Scientist: The target is ferrochelatase from Micrococcales, possibly just one domain of it.

Target sequence: MSDTTSDPQILVRGATPAAASGPEHVEVPVAYDAILLAGFGGPEGQDDVIPFLRNVTRGRGIPEERLEEVAHHYRHFGGVSPINAQNRALKAAMEAELARRGIDLPVLWGNRNWAPYLTEAVTEAQERGFSNLIAIATSAYSSFSSCRQYREDFAAALDATGLEGRLRIDKVRQFFDHPAS

Starting minibinder, 70 residues: MKPFDKFVEKVKKKASPKEIKDALKRVLDEGDEEDLDLVDAPLQDYLVKIEDPQLREDLKRMMSDFHRRR

Folding the sequences together gives this model.
Amino acid sequence: MSDTTSDPQILVRGATPAAASGPEHVEVPVAYDAILLAGFGGPEGQDDVIPFLRNVTRGRGIPEERLEEVAHHYRHFGGVSPINAQNRALKAAMEAELARRGIDLPVLWGNRNWAPYLTEAVTEAQERGFSNLIAIATSAYSSFSSCRQYREDFAAALDATGLEGRLRIDKVRQFFDHPAS
Amino acid sequence: MKPFDKFVEKVKKKASPKEIKDALKRVLDEGDEEDLDLVDAPLQDYLVKIEDPQLREDLKRMMSDFHRRR
């Protein structure tokens, strides 16, 4: 890993440039306070399965009986998604590499559909006094989530925590290919 | 029985790679949109559990092609 926070080729604007940063198309580099790993989330045990499926399908009107049928199959195979364990390991590996390089850049982690939720990650950022986050989508199993969906998730989390306009979240372009893309 | 349920049964019975791939194709081609939203995450987690590396990669490619078309 050769990337540093000072490498200008890594500076990626995930959102439209803010009006406060000026009218020109030239981006001013932003000093980030922390990395935000944004994940899909997944169940970590048998009791998580139904609540997780409800989160994934909120607003879809899926009958409870169908949720239970799918959950039955999921639980039979253990009721555990590898996604949270993988994201936890990624967070730890990133922290270790940043520390090895002498870079003081905390790594936060939040998910759309299961704990730790994005609202919790954003709340942690506020509590630690962070103002600028750089987000990386962890995309292994979130192939149906677009860049727009992640931006909407960040906006919703900022709104729910009262941090819109006070905490900036920029997203790295997804150059980490989905294994199936 | 919906296509996803049939796919799971084929995997549990260790059906042939062709049968399992055909079953996944039916999930992706014949499933209604709301059911596909429900089963997408479980489906990807089941694929991780496929022991045959070639089959696992073939199924992952099928998922990728499906998501690219949406």

How does this design sit?

Colleague: Its third helix makes most of the interface. Binder Leu38 nestles among the target's Leu53, Thr57, Ile62, Arg66, Leu67 and Val70, while binder Asp45 hydrogen-bonds to target Tyr74 and Ser81. Binder aspartates pair with target Arg60 and Arg66, and the first helix lies along target His73 and Phe77. All these complexes are models, and every binding outcome is predicted from them rather than measured.

Scientist: What does Pro53Ala do in the binder's fourth helix?

Colleague: Predicted affinity holds about level. Neither proline nor alanine keeps a lasting contact with the target, and the starting design remains the incumbent.

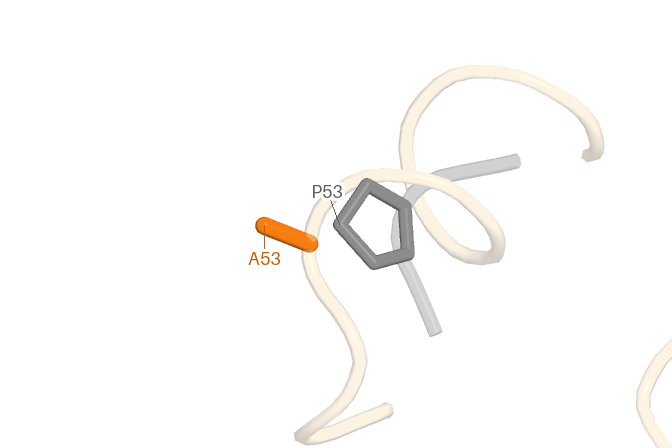
Pro53Ala, with the old side chain gray and the new one orange; target residues, otherwise blue, are too distant to appear. Here and below, any dashes link polar atoms that lie close in one sampled model; only those that persist from model to model count as bonds in the text.

Scientist: And Glu34Leu with Leu38Pro, in the third helix?

Colleague: That design underperforms badly in silico. Binder Glu34 only grazes target Arg60 and Ile62, but Leu38 fills a largely hydrophobic patch, and the mutant cannot be placed reliably. Proline may both vacate the patch and distort the helix, although the two mutations aren't separated.

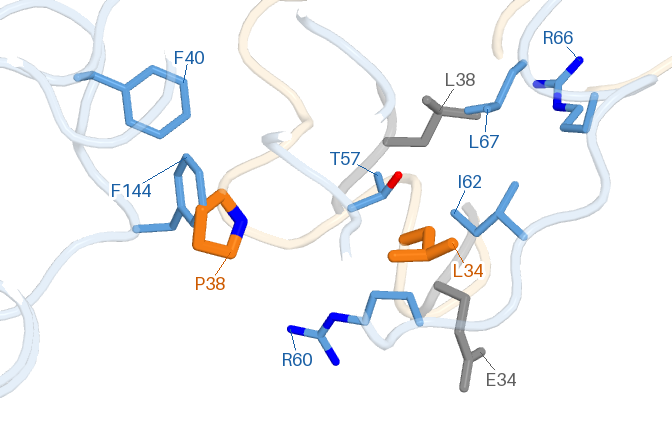
Glu34Leu and Leu38Pro laid onto the earlier pose, near target Thr57, Arg60, Ile62 and Leu67.

Scientist: What about Lys2Gln with His67Asn?

Colleague: The modelled interaction gets weaker. In the binder's opening loop, glutamine stays against target Arg66 without lysine's like charge. In the fourth helix, histidine's contact with target Ser143 gives way to hydrogen bonds to the backbone of Ser142 and Ser143, plus contact with Phe144. That all looks favorable, so the contacts don't explain the decline.

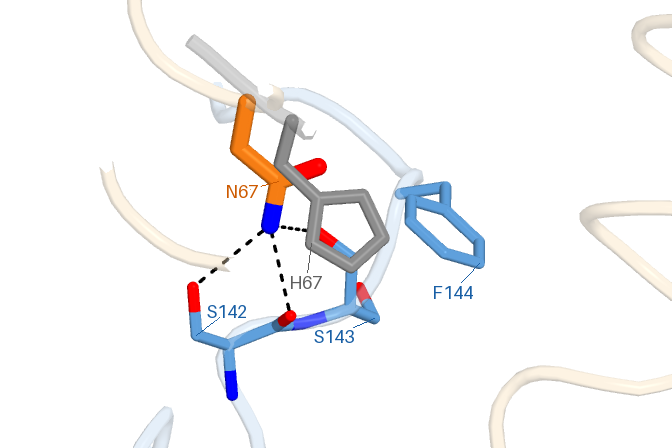
His67Asn beside target Ser142, Ser143 and Phe144.

Scientist: How does Leu38Ala fare alone?

Colleague: Predicted affinity falls. Alanine hardly reaches the target patch that leucine fills, and binder Phe4 loses target Val70. This suggests that the patch needs a sizeable nonpolar side chain to cover it.

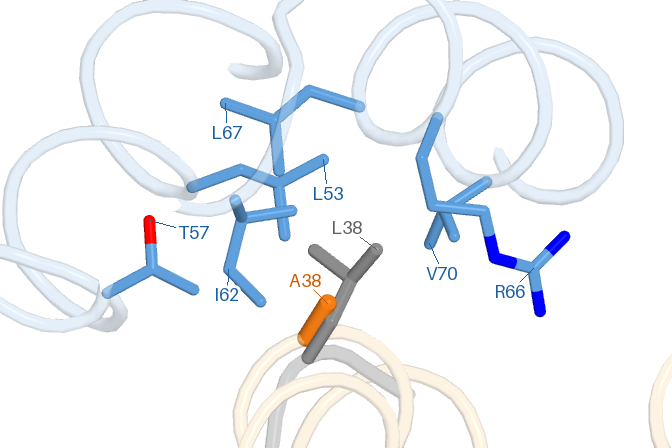
Leu38Ala among target Leu53, Thr57, Ile62, Leu67 and Val70.

Scientist: And Gln44Asn with Val48Thr, further along that helix?

Colleague: The design roughly ties the incumbent in silico. The shorter amide still meets target Tyr141, while threonine gives up valine's contact with target Pro82, which seems dispensable here.

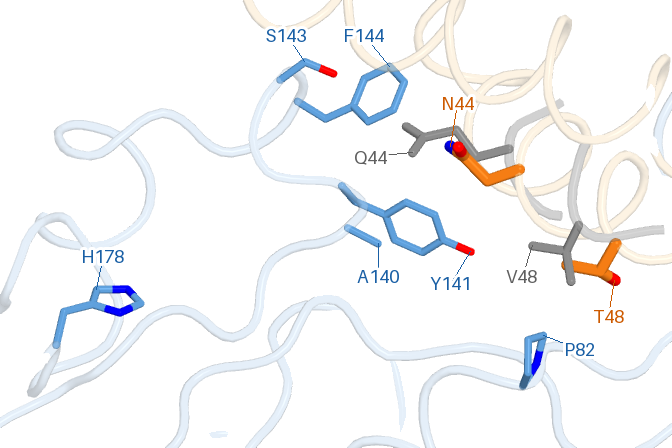
Gln44Asn and Val48Thr with target Pro82 and Tyr141.

Scientist: What comes of Leu38Ser with Ser64Pro?

Colleague: Predicted affinity falls steeply. Small, polar serine only skims leucine's hydrophobic patch. Binder position 64, previously without a lasting contact, now brushes target Ser143. The binder moves, its Phe4 leaving target Val70 and its His67 leaving target Ser143. Losing leucine probably hurts again, though proline may also disturb the fourth helix.

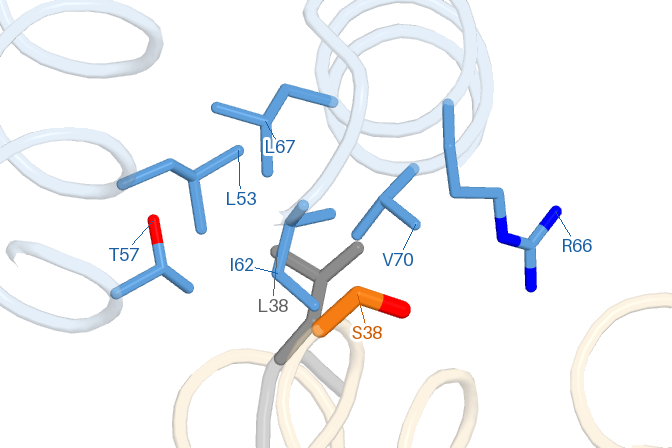
Leu38Ser facing target Thr57, Ile62, Leu67 and Val70.

Scientist: How about Ala41Phe with Asp45Ile, both in the third helix?

Colleague: This one underperforms in silico. Where alanine meets only target Phe52, phenylalanine also reaches Phe40, Val56 and Tyr74. Isoleucine rests against target His73, Tyr74 and Phe77 in an altered pose, but cannot make aspartate's hydrogen bonds. The added nonpolar contact may not repay that loss, though neither mutation can be blamed alone.

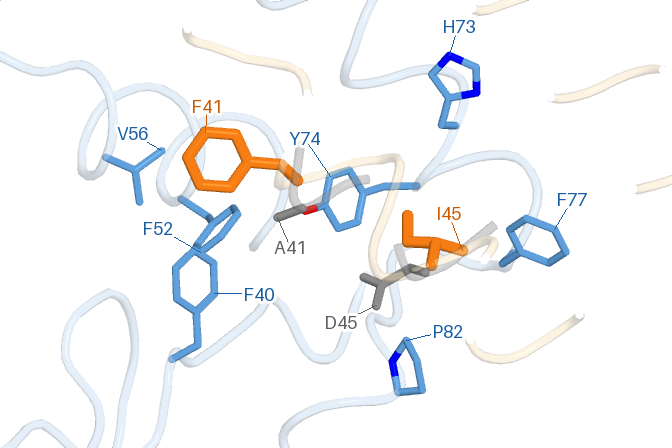
Ala41Phe and Asp45Ile with target Phe40, Phe52, Tyr74 and Phe77.

Scientist: And Lys13Glu with Val48Pro?

Colleague: Predicted affinity rises, making this the incumbent, with both mutations carried forward. Binder position 13, in the first helix, holds no contact either way, and proline drops valine's contact with target Pro82. Binder Glu34 gains target Arg60, while binder Pro42 and Lys49 lose their hold on target Val70 and Phe77 respectively. These changes offer no clear explanation.

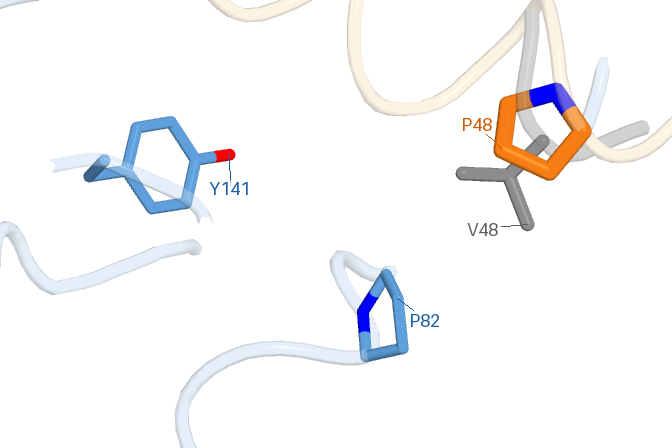
Val48Pro with target Pro82 and Tyr141.

Scientist: What does Asp45Asn do on that background?

Colleague: The modelled interaction gets much weaker. Aspartate's hydrogen bonds to target Tyr74 and Ser81 are replaced by one to the backbone of Phe77. The binder repositions, and its Phe4 and Asp5 lose contacts with target His73. In this setting, asparagine apparently fails to hold the helix at target Ser81.

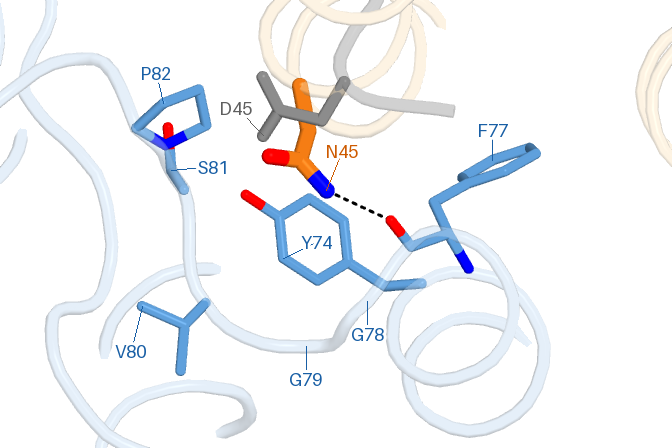
Asp45Asn near target Tyr74, Phe77 and Ser81.

Scientist: What about Glu33Gln with Glu34Gly, early in the third helix?

Colleague: It underperforms by a wide margin in silico. Binder position 33 grazes target Arg60 either way, but glycine loses Glu34's contact with that arginine and only brushes target Ile62. The binder also settles differently. Removing two negative charges near an arginine could be costly, as could glycine's tendency to loosen helices.

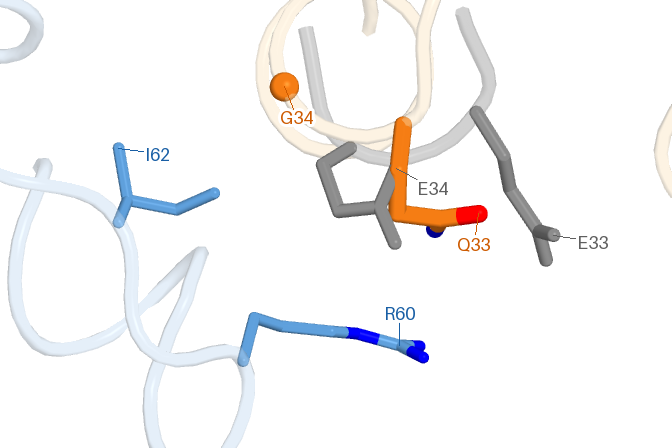
Glu33Gln and Glu34Gly beside target Arg60 and Ile62.

Scientist: And Lys2Val with Tyr46His?

Colleague: Predicted affinity falls sharply. Valine still meets target Arg66, and histidine, like the third-helix tyrosine it replaces, lies against target Phe77. A smaller, more polar ring might suit that aromatic neighbor less, but such similar contacts leave the size of the drop unexplained.

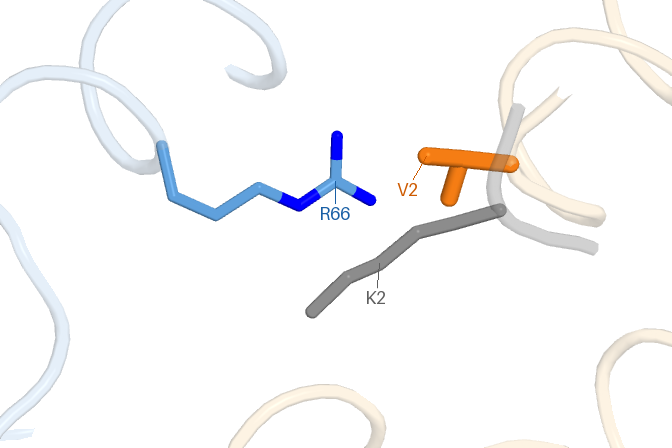
Lys2Val next to target Arg66.

Scientist: What happens with Pro42Phe, midway along the third helix?

Colleague: It outperforms the incumbent in silico and replaces it. Proline touches target Leu53 and Tyr74, whereas phenylalanine meets Phe77. The binder resettles, bringing its Val11 against target Phe77 and its Lys12 into a hydrogen bond with target His73. Aromatic contact plausibly helps, and removing proline may also make the helix more regular.

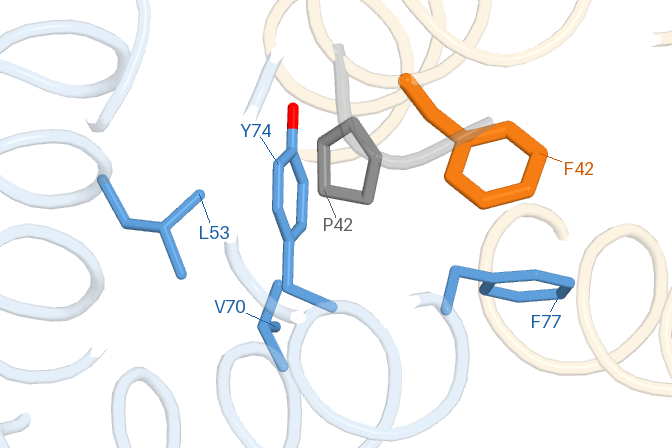
Pro42Phe with target Leu53, Val70, Tyr74 and Phe77.

Scientist: With binder Phe42 in place, how does Asp45Asn with Lys49Thr fare?

Colleague: The modelled interaction gets stronger, and both mutations join the incumbent. Asparagine keeps aspartate's hydrogen bond to target Ser81, adds another through its own backbone, bonds to the backbone of target Gly41 and touches Ile83. Threonine sits against target Pro82, where lysine merely grazed Phe77. Since Asp45Asn alone hurts on the earlier background, the new pose or the accompanying threonine probably changes what asparagine can reach.

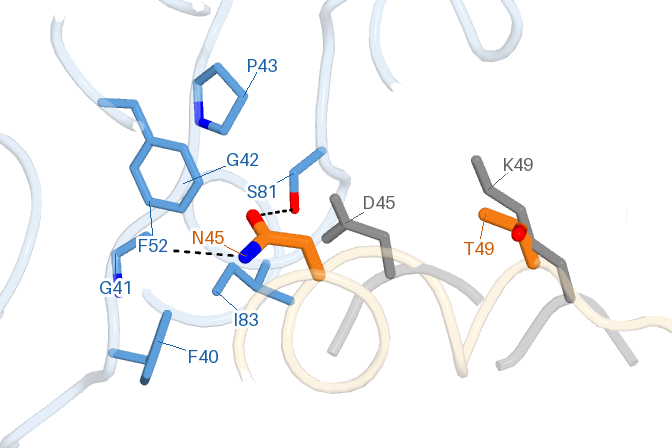
Asp45Asn and Lys49Thr with target Gly41, Ser81 and Ile83.

Scientist: And Met63Ala, in the fourth helix?

Colleague: Predicted affinity is essentially unchanged. Methionine's contact with target Tyr141 goes, and alanine's backbone hydrogen-bonds to target Ser143. The long side chain seems unnecessary, but the incumbent stands.

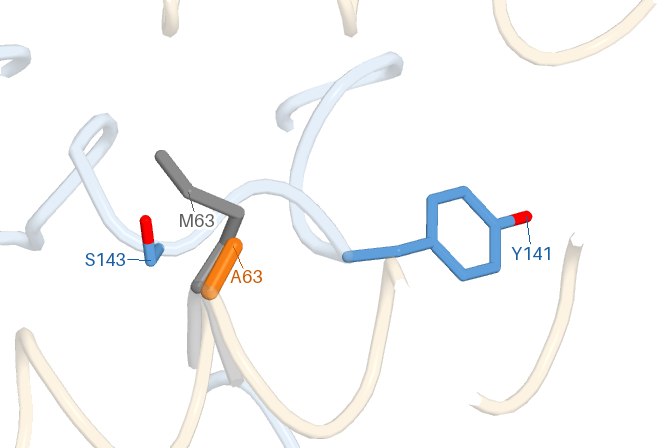
Met63Ala near target Tyr141 and Ser143.

Scientist: What about Asp40Gln with Tyr46Phe?

Colleague: In silico it's a draw, so neither is kept. On the third helix, glutamine trades aspartate's hydrogen bonds with target Tyr141 for bonds to Ser145, Gln149 and the Phe144 backbone. Phenylalanine retains target Tyr74, Phe77 and Ser81 but loses tyrosine's bond to the Val80 backbone. Gains and losses may cancel.

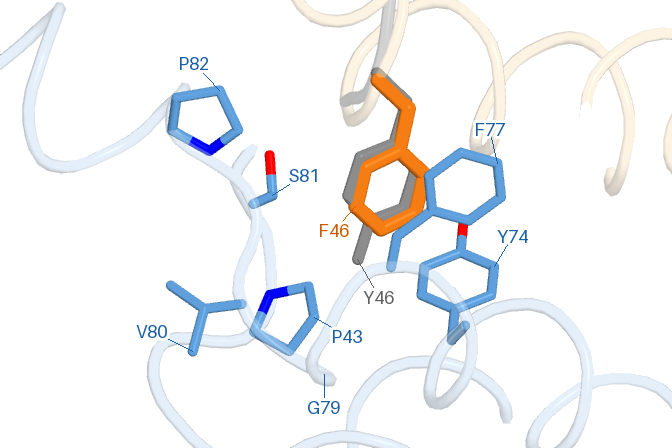
Tyr46Phe among target Tyr74, Phe77, Val80 and Ser81.

Scientist: And Tyr46Phe with Pro48Phe?

Colleague: The modelled interaction stays about as strong, leaving the incumbent in place. Binder Phe46 again keeps target Tyr74 and Phe77, while binder Phe48 scarcely reaches target Pro82, which proline contacts. Two ties suggest that the binder's Tyr46 hydroxyl is optional, though neither isolates it.

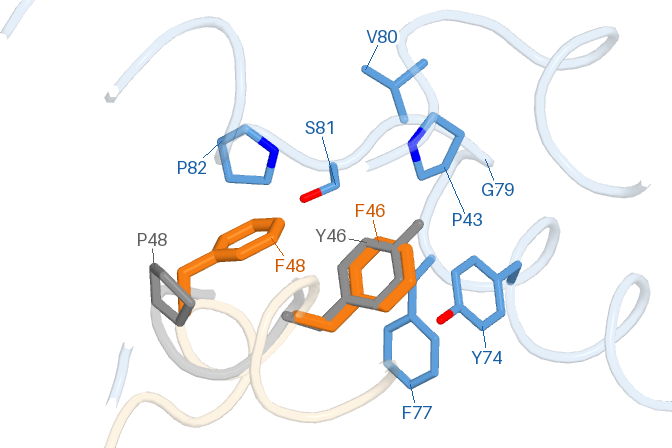
Tyr46Phe and Pro48Phe with target Tyr74, Phe77 and Pro82.

Scientist: Which design comes out best overall?

Colleague: The one carrying Lys13Glu, Pro42Phe, Asp45Asn, Val48Pro and Lys49Thr. It far outperforms the start in silico, and its interface is modelled with confidence.

Final sequence: MKPFDKFVEKVKEKASPKEIKDALKRVLDEGDEEDLDLVDAFLQNYLPTIEDPQLREDLKRMMSDFHRRR

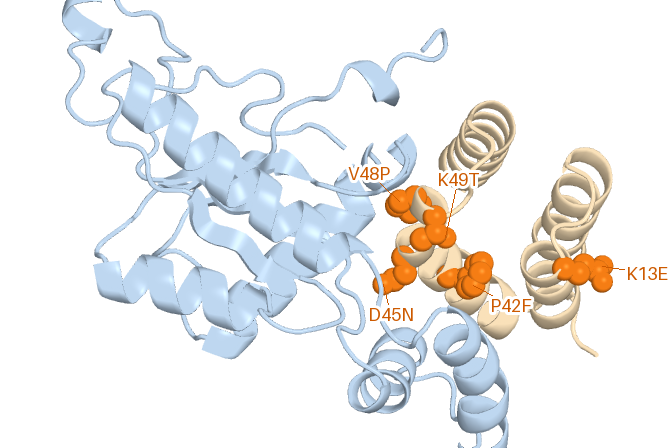
The whole final complex, with the target pale blue, the binder pale orange and side chains that differ from the start as orange spheres.

Scientist: So what does this target want from a binder?

Colleague: The predictions favor an interface carried by the binder's third helix, with the first helix supporting it at target His73 and the fourth at target Tyr141. They favor leucine at binder position 38, finally against target Thr57 and Val70, and aromatic rings at binder positions 42 and 46 beside target Phe77. Binder position 45 does best with a polar side chain that hydrogen-bonds to target Ser81: aspartate in the early pose, asparagine alongside binder Phe42 and Thr49. Acidic residues at binder positions 33, 34 and 37 complement target Arg60 and Arg66.

The predictions argue against shrinking binder Leu38 or replacing Glu33 and Glu34 with glutamine and glycine. Isoleucine at 45 and histidine at 46 are also suspect, though each appears only with a second mutation. Extra contacts alone don't ensure higher predicted affinity, and a mutation that underperforms in one setting can merit another look once the pose or its neighbors change.